# Editing a minibinder against a hemerythrin-like protein

The target is a hemerythrin-like domain-containing protein from Arhodomonas sp. KWT.

Target sequence: MGFLHQLREEQAAIRERLDALERGLAAFHAADHPDARALHDDTLALVQALLPHHVHETQALARCLAAHEGNGRAEALRRAAERVLECGQALLEQLEDIEEDIVIPRDRLPTLGERFITVTREQLRREEQELLDAAEDTLSAGEWRRLAKSHTGATADRG

Starting binder: MRRRRRRITRIFRKLWRIVRKFFDIVDNDDISVRDFEKIIEELEKLLEEAKDDDDEEGLADEIEEIINYVKAEYEEYLEEKEEKKGKKR

The two are predicted to dock like this:
């Protein structure tokens, strides 16, 4: 299996986790006695998957492309990663506050959750439509082999 | 359980802050060897903090992955510097 296949599997797994988080947020909002523990666990799992995805996987691919097109894409991906992870961090902090019984506005958690999910889905769509397409059109077989070799096992703990 | 989630959240916040600094350094035209060394030092301290408690969530492994990535970037930076020096004749 190649680097691109593994990256697409990683993106699919993140999308499934985002779907689950979205359902969990809706259930939390509708519940008489909401429980933030599951949402906190789900959000942690997402940010733990997203950080190496953005820092390691997509940056490795963008750096290979930089030999053909310059560094603009790698920089743009770093800015996008910052937006995604800042939103994830804000959501985590709010969930921590709720678990510590800090009173918050009723619509704060749904707002932060929707923003995090929206920004992350938009980033994944751009990766697939722009980054992966450019890489498939541009990178040589040798470059793909180097990427696969340097990242063997990076996604092995998906369970 | 509540204490473990809070600890993991705290460690992730520190990790993200270090990664943001690294991104800023990589985007800066005036990168120095000292900048890379500071990032690696901060990450290694955080790795030790993650290891102090049982790493059932794979947090130490993830931090180690980030360290390896930053070290690889550092080695490429050093190689680029040596190539520029080697081309002066």
């Amino acid at each position: 299996m190649g680097f691109l296949h593994q990256l697409r599997e990683e993106q699919a797994a993140i999308r499934e986790r985002l779907d689950a988080l979205e359902r969990g947020l809706a259930a939390f909002h509708a519940a008489d006695h909401p429980d933030a523990r599951a949402l906190h666990d789900d959000t942690l799992a997402l940010v733990q998957a997203l950080l190496p995805h953005h820092v390691h996987e997509t940056q490795a691919l963008a750096r290979c492309l930089a030999a053909h097109e310059g560094n603009g894409r790698a920089e743009a991906l770093r800015r996008a990663a910052e937006r995604v992870l800042e939103c994830g961090q804000a959501l985590l902090e709010q969930l921590e506050d709720i678990e510590e019984d800090i009173v918050i506005p009723r619509d704060r958690l749904p707002t932060l959750g929707e923003r995090f999910i929206t920004v992350t889905r938009e980033q994944l769509r751009r990766e697939e439509q722009e980054l992966l397409d450019a890489a498939e059109d541009t990178l040589s077989a040798g470059e793909w082999r180097r990427l696969a070799k340097s990242h063997t096992g990076a996604t092995a703990d998906r369970g | 359980m509540r204490r473990r989630r809070r600890r993991i959240t705290r460690i992730f916040r520190k990790l993200w802050r270090i990664v943001r600094k690294f991104f800023d350094i990589v985007d800066n035209d005036d990168i120095s060897v000292r900048d890379f060394e500071k990032i690696i030092e901060e990450l290694e301290k955080l790795l030790e903090e993650a290891k102090d408690d049982d790493d059932e969530e794979g947090l130490a492994d993830e931090i180690e992955e980030i360290i390896n990535y930053v070290k690889a970037e550092y080695e490429e930076y050093l190689e680029e510097k040596e190539e520029k020096k080697g081309k002066k004749r």

All structures and binding outcomes here are computed predictions, with no measurements behind them.

## Step 1: tyrosine in place of Arg6, proline in place of Ile8, phenylalanine in place of Leu15

On the binder's first helix, Arg6 forms a salt bridge with target Glu100, while Ile8 and Leu15 rest against target Leu44 and Leu51.

Computed binding drops sharply, so the starting design remains the incumbent, the best so far. No reliable bound arrangement emerges. Proline disrupts helices and is a plausible culprit, but the edits are not tested separately.

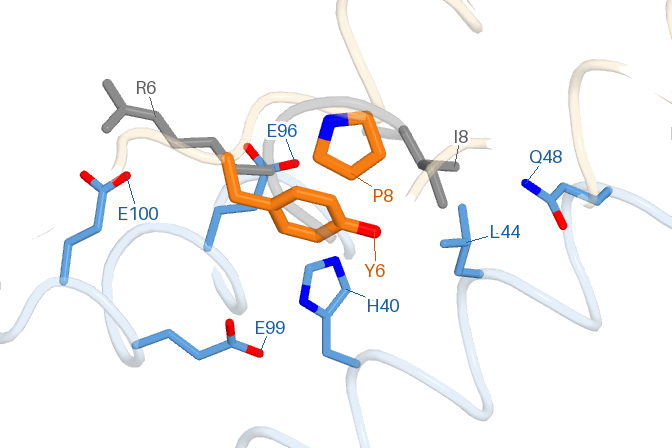
Proline in place of Ile8 and tyrosine in place of Arg6 near target Leu44 and Glu100, with old side chains gray, new ones orange and target residues blue. Dashes in these pictures mark polar contacts in a single prediction; the text counts only contacts that most of the models share.

## Step 2: aspartate in place of Asn68

Asn68, on the binder's third helix, makes no lasting contact with the target.

The modelled interface improves, and this design becomes the incumbent. Asp68 makes no lasting contact either, although binder Phe12 trades target Leu92 for Gln48 and Gln89. The contacts do not explain the gain.

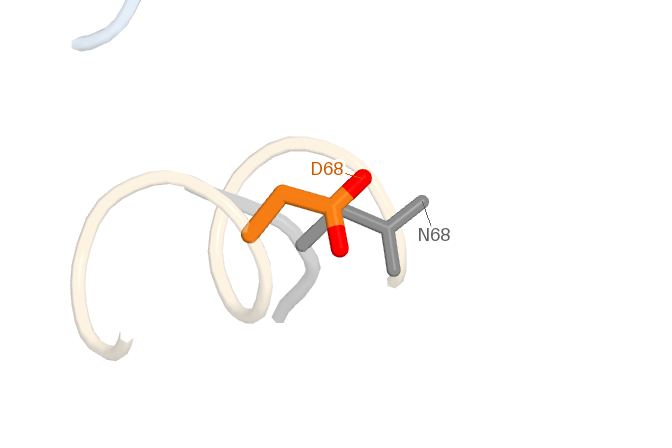
Aspartate in place of Asn68, with no target residue near enough to draw.

## Step 3: phenylalanine in place of Ile66

Ile66, on the third helix, lies against target Leu51 and Val55.

The edit is predicted to diminish binding greatly and is discarded. Phe66 keeps only Val55, suggesting that a rigid ring fits this hydrophobic patch poorly.

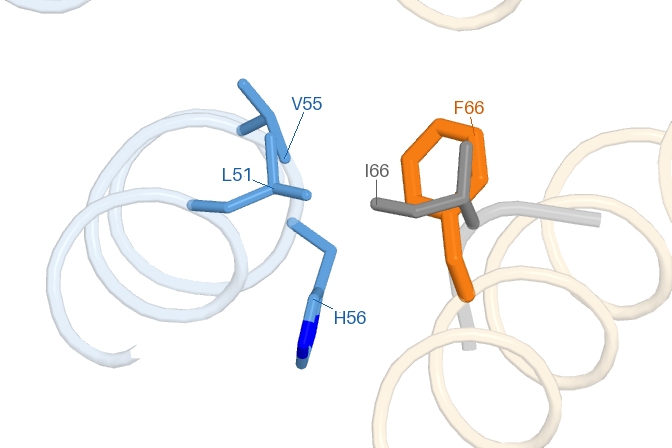
Phenylalanine in place of Ile66, beside target Leu51, Val55 and His56.

## Step 4: arginine in place of Trp16, lysine in place of Glu65, alanine in place of Tyr69

First-helix Trp16 covers target Leu51, Glu82, Leu85 and Gln89 and hydrogen-bonds to Glu86. On the third helix, Glu65 grazes target Pro52 and His56, and Tyr69 meets Val55 and Gln59.

Computed binding goes down, and the incumbent stays. The binder shifts, Arg16 retains only target Leu85 and Glu86, and Lys65 and Ala69 make glancing contacts. Removing two aromatic rings probably costs packing.

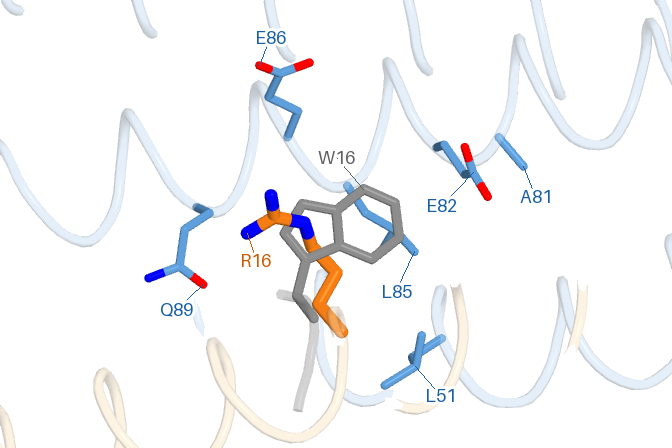
Arginine in place of Trp16, among target Leu51, Glu82, Leu85, Glu86 and Gln89.

## Step 5: phenylalanine in place of Ala72

Ala72, on the third helix, has no persistent target partner.

The modelled interface deteriorates badly, so alanine stays. Phe72 reaches target Arg146 and Ser150, while binder Phe12 loses target Gln48. The added bulk may disturb how the binder sits.

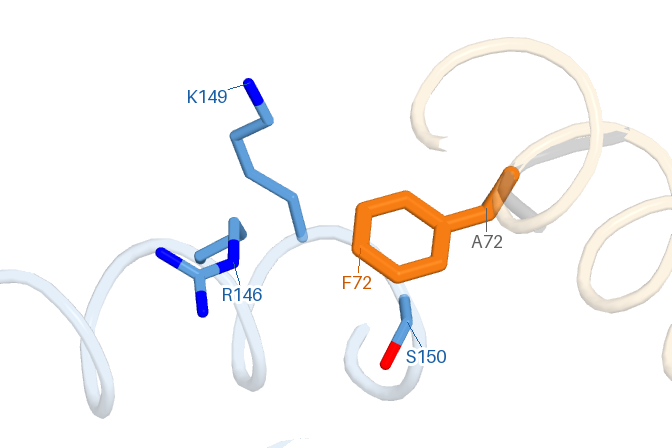
Phenylalanine in place of Ala72 near target Arg146 and Ser150, with the old binder superimposed on the new pose.

## Step 6: glutamate in place of Arg2, leucine in place of Phe12, alanine in place of Glu73

On the first helix, Arg2 has no regular partner, and Phe12 contacts target Val47, Gln48, Leu51 and Gln89. Third-helix Glu73 pairs with target Arg63.

Computed binding is essentially unchanged, and the incumbent holds. Leu12 nestles against target Leu44, Val47 and Gln48, Glu2 approaches the like-charged Glu99, and Ala73 loses the salt bridge. Leucine seems tolerable, though the edits could offset one another.

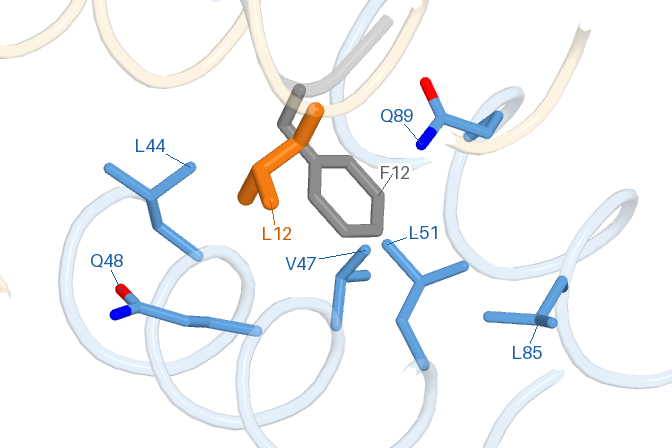
Leucine in place of Phe12, beside target Leu44, Val47, Gln48 and Leu51.

## Step 7: lysine in place of Arg13, asparagine in place of Arg20, tyrosine in place of Glu65

First-helix Arg13 and Arg20 form salt bridges with target Glu96 and Glu86, respectively. Glu65 only brushes the target.

Together the edits are predicted to diminish binding severely, and none is kept. Lys13 skims target Gln89, Asn20 hydrogen-bonds to Glu82, and Tyr65 meets His56, Gly153 and Ala154. The loss of both salt bridges probably outweighs these contacts.

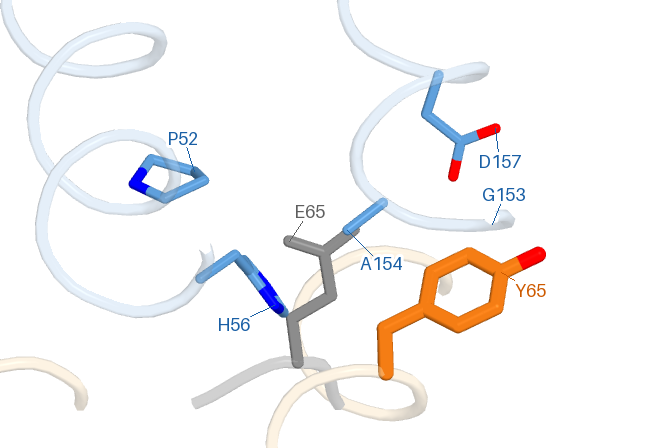
Tyrosine in place of Glu65, near target His56, Gly153 and Ala154.

## Step 8: isoleucine in place of Val19, tyrosine in place of Phe23, aspartate in place of Tyr69

Along the first helix, Val19 touches target Leu51, and Phe23 touches Val55, Arg78 and Glu82. Binder Tyr69 covers target Val55 and Gln59.

Computed binding falls steeply, leaving the incumbent in place. Ile19 moves to target Val55, Tyr23 exchanges Glu82 for Gln59, and Asp69 contacts only His56. Aspartate is a poor substitute for a ring over a hydrophobic surface, which may contribute.

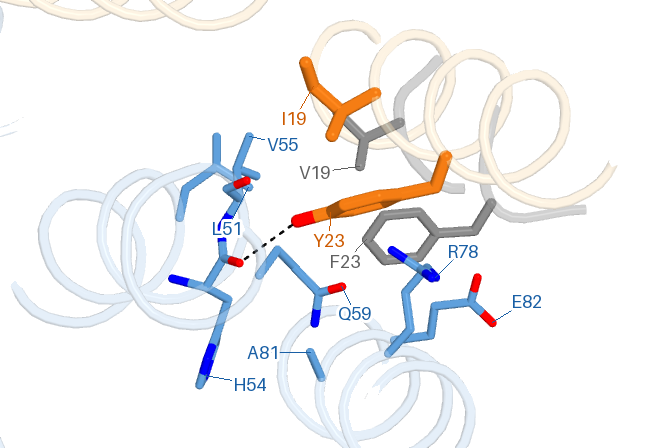
Tyrosine in place of Phe23 and isoleucine in place of Val19, near target Leu51, Val55, Gln59 and Arg78.

## Step 9: methionine in place of Phe23, arginine in place of Tyr69, glycine in place of Lys85

Binder Phe23 and Tyr69 both lean on target Val55. Lys85, on the third helix, has no stable target contact.

The modelled interface deteriorates markedly, and the edits are dropped. Met23 keeps only target Arg78, Arg69 meets His56, and Gly85 finds no partner. Losing both rings from Val55 is a plausible cause.

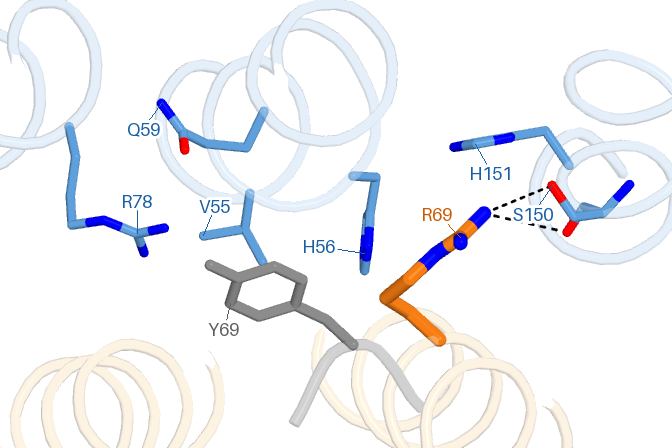
Arginine in place of Tyr69, near target Val55, His56 and Gln59.

## Step 10: tryptophan in place of Arg5

Arg5, early in the first helix, lies against target Arg37 and His40 and forms salt bridges with Asp41 and Glu99.

Computed binding goes down, so arginine stays. Trp5 spreads over target Ala36, Arg37, His40, Leu95, Glu96 and Glu99, but cannot form salt bridges. Charge pairing appears more valuable here than broad coverage.

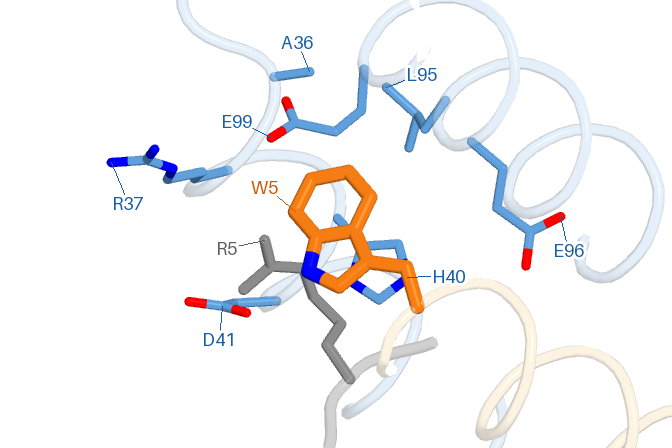
Tryptophan in place of Arg5, among target Arg37, His40, Asp41 and Glu99.

## Step 11: asparagine in place of Arg20

Binder Arg20 lies along target Glu86 and pairs with its charge.

This edit alone is predicted to diminish binding greatly, and it is set aside. Asn20 hydrogen-bonds to target Glu82 instead, while binder Thr9 loses its hydrogen bond to target His40. A short, neutral amide apparently cannot replace the long, positive side chain, which could account for much of step 7.

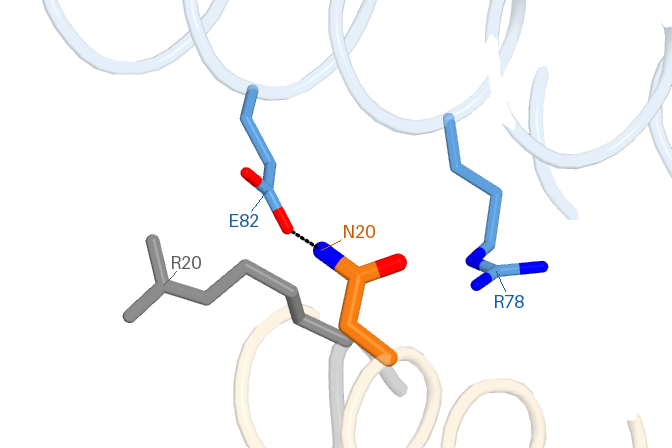
Asparagine in place of Arg20 near target Arg78 and Glu82, with the old binder superimposed on the new pose.

## Step 12: glutamine in place of Arg2, valine in place of Glu62, valine in place of Ile66

Binder Arg2 has no regular partner. On the third helix, Glu62 touches target Gln48, and Ile66 touches Leu51 and Val55.

Computed binding goes up, and all three edits pass into the new incumbent. Gln2 grazes target Arg37 and Glu99, Val62 meets Gln48 and Pro52, and Val66 keeps Leu51. Compact nonpolar side chains may let the helix settle better, but no single edit can take the credit.

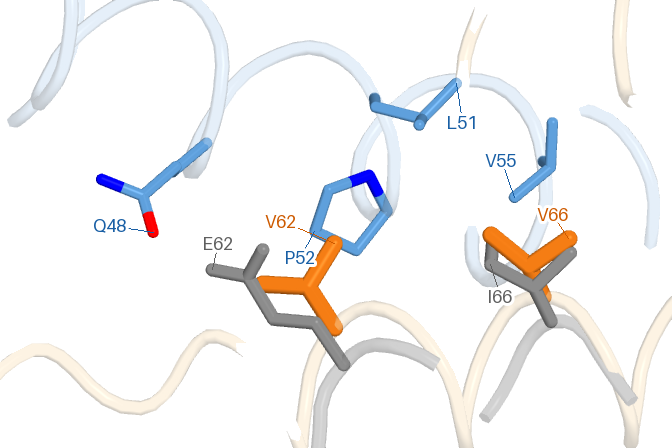
Valine in place of both Glu62 and Ile66, facing target Gln48, Leu51, Pro52 and Val55.

## Step 13: leucine in place of Arg5, aspartate in place of Glu57, leucine in place of Glu73

Binder Arg5 pairs with target Asp41 and Glu99, and binder Glu73 with target Arg63 and Arg78. Glu57, in a binder loop, makes no lasting contact.

The modelled interface deteriorates sharply, and the incumbent stands. Leu5 touches target His40, Glu96 and Glu99, while Leu73 hardly reaches Arg63. Asp57 gains a backbone hydrogen bond to target Gln48 but approaches the like-charged Asp41. Lost salt bridges probably contribute, although step 6 tolerates losing Glu73.

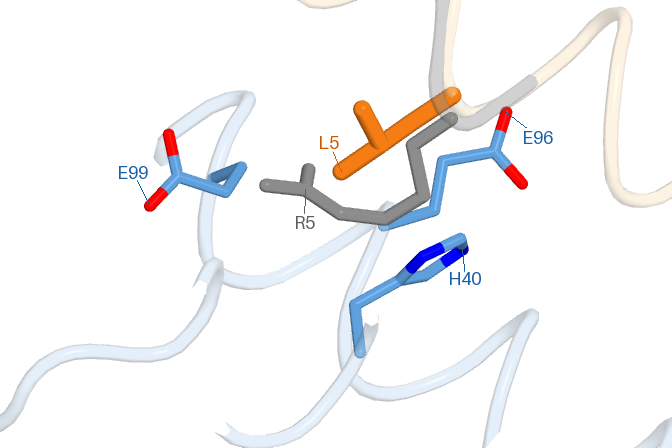
Leucine in place of Arg5 near target His40, Glu96 and Glu99, with the old binder superimposed on the new pose.

## Step 14: phenylalanine in place of Val66

Binder Val66 rests on target Leu51.

Computed binding plunges, so valine remains. As in step 3, Phe66 contacts target Val55 but not Leu51. The repeated result suggests that the site suits a smaller, branched side chain.

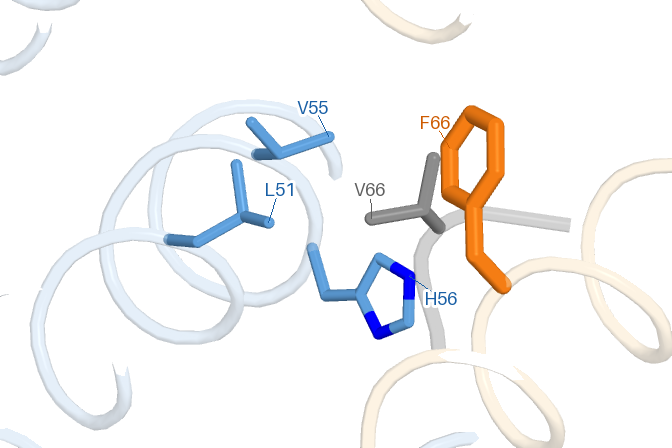
Phenylalanine in place of Val66, beside target Leu51, Val55 and His56.

## Step 15: methionine in place of Tyr69

Binder Tyr69 spans target Val55 and Gln59.

A large loss of binding is predicted, and tyrosine is retained. Met69 keeps target Val55 but exchanges Gln59 for His56. Hydrophobicity alone seems insufficient, since every replacement tried here gives up both the ring and the Gln59 contact.

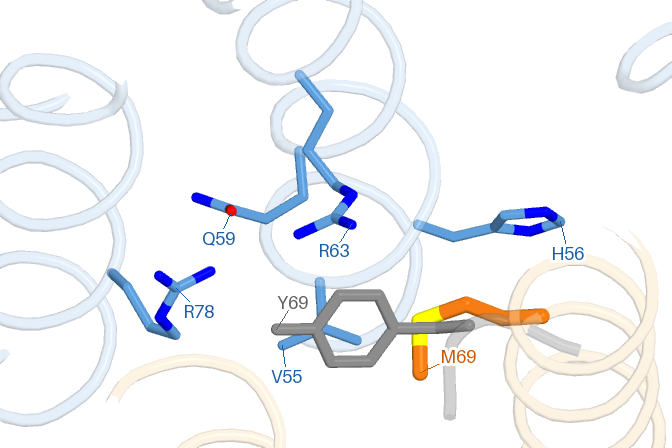
Methionine in place of Tyr69, near target Val55, His56 and Gln59.

## Step 16: serine in place of Gln2, histidine in place of Phe12, leucine in place of Ala72

Binder Gln2 and Ala72 touch the target only lightly, whereas Phe12 contacts target Val47, Gln48, Leu51, Leu85 and Gln89.

The modelled interface deteriorates heavily, and the edits are discarded. His12 retains only target Val47, Ser2 skims Glu99, and Leu72 presses on Arg63. Polarity at position 12 or bulk at 72 could be responsible.

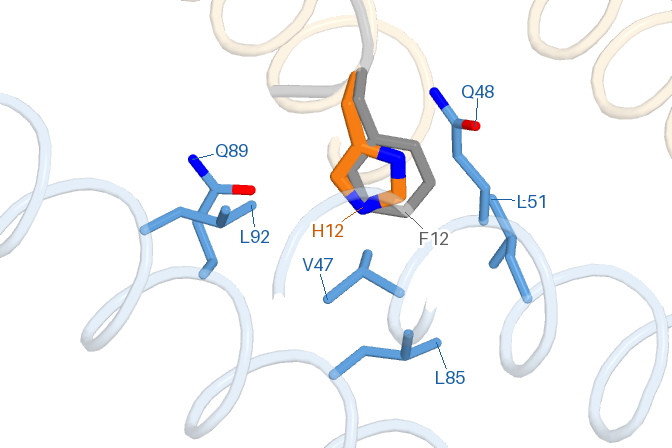
Histidine in place of Phe12, among target Val47, Gln48, Leu51, Leu85 and Gln89.

## What this target wants from a binder

The best design comes from step 12 and carries Gln2, Val62, Val66 and Asp68. Its interface is confidently modelled, and its predicted binding is far better than the starting design's.

Final binder: MQRRRRRITRIFRKLWRIVRKFFDIVDNDDISVRDFEKIIEELEKLLEEAKDDDDEEGLADVIEEVIDYVKAEYEEYLEEKEEKKGKKR

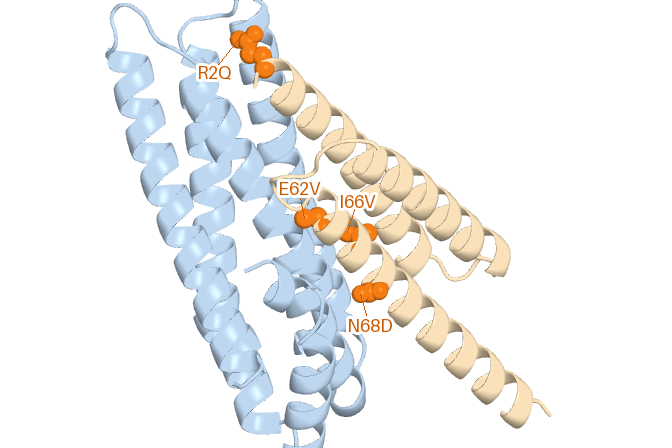
The final complex, with the target pale blue, the binder pale orange and side chains that differ from the start as orange spheres.

The predictions favor nonpolar coverage of target Val47, Leu51, Val55 and Leu85. Binder Phe12, Trp16 and Phe23 supply much of it, though their edits are never isolated and leucine may serve at position 12. The third helix does best with tyrosine at 69, compact side chains such as valine at 62 and 66, and alanine at 72.

Around that core, the predictions favor complementary charges, most clearly binder Arg5 against target Asp41 and Glu99, and binder Arg20 against target Glu86. They argue against replacing these arginines with neutral residues, putting phenylalanine at 66 or 72, or giving up the ring at 69, even when the substitute finds new contacts.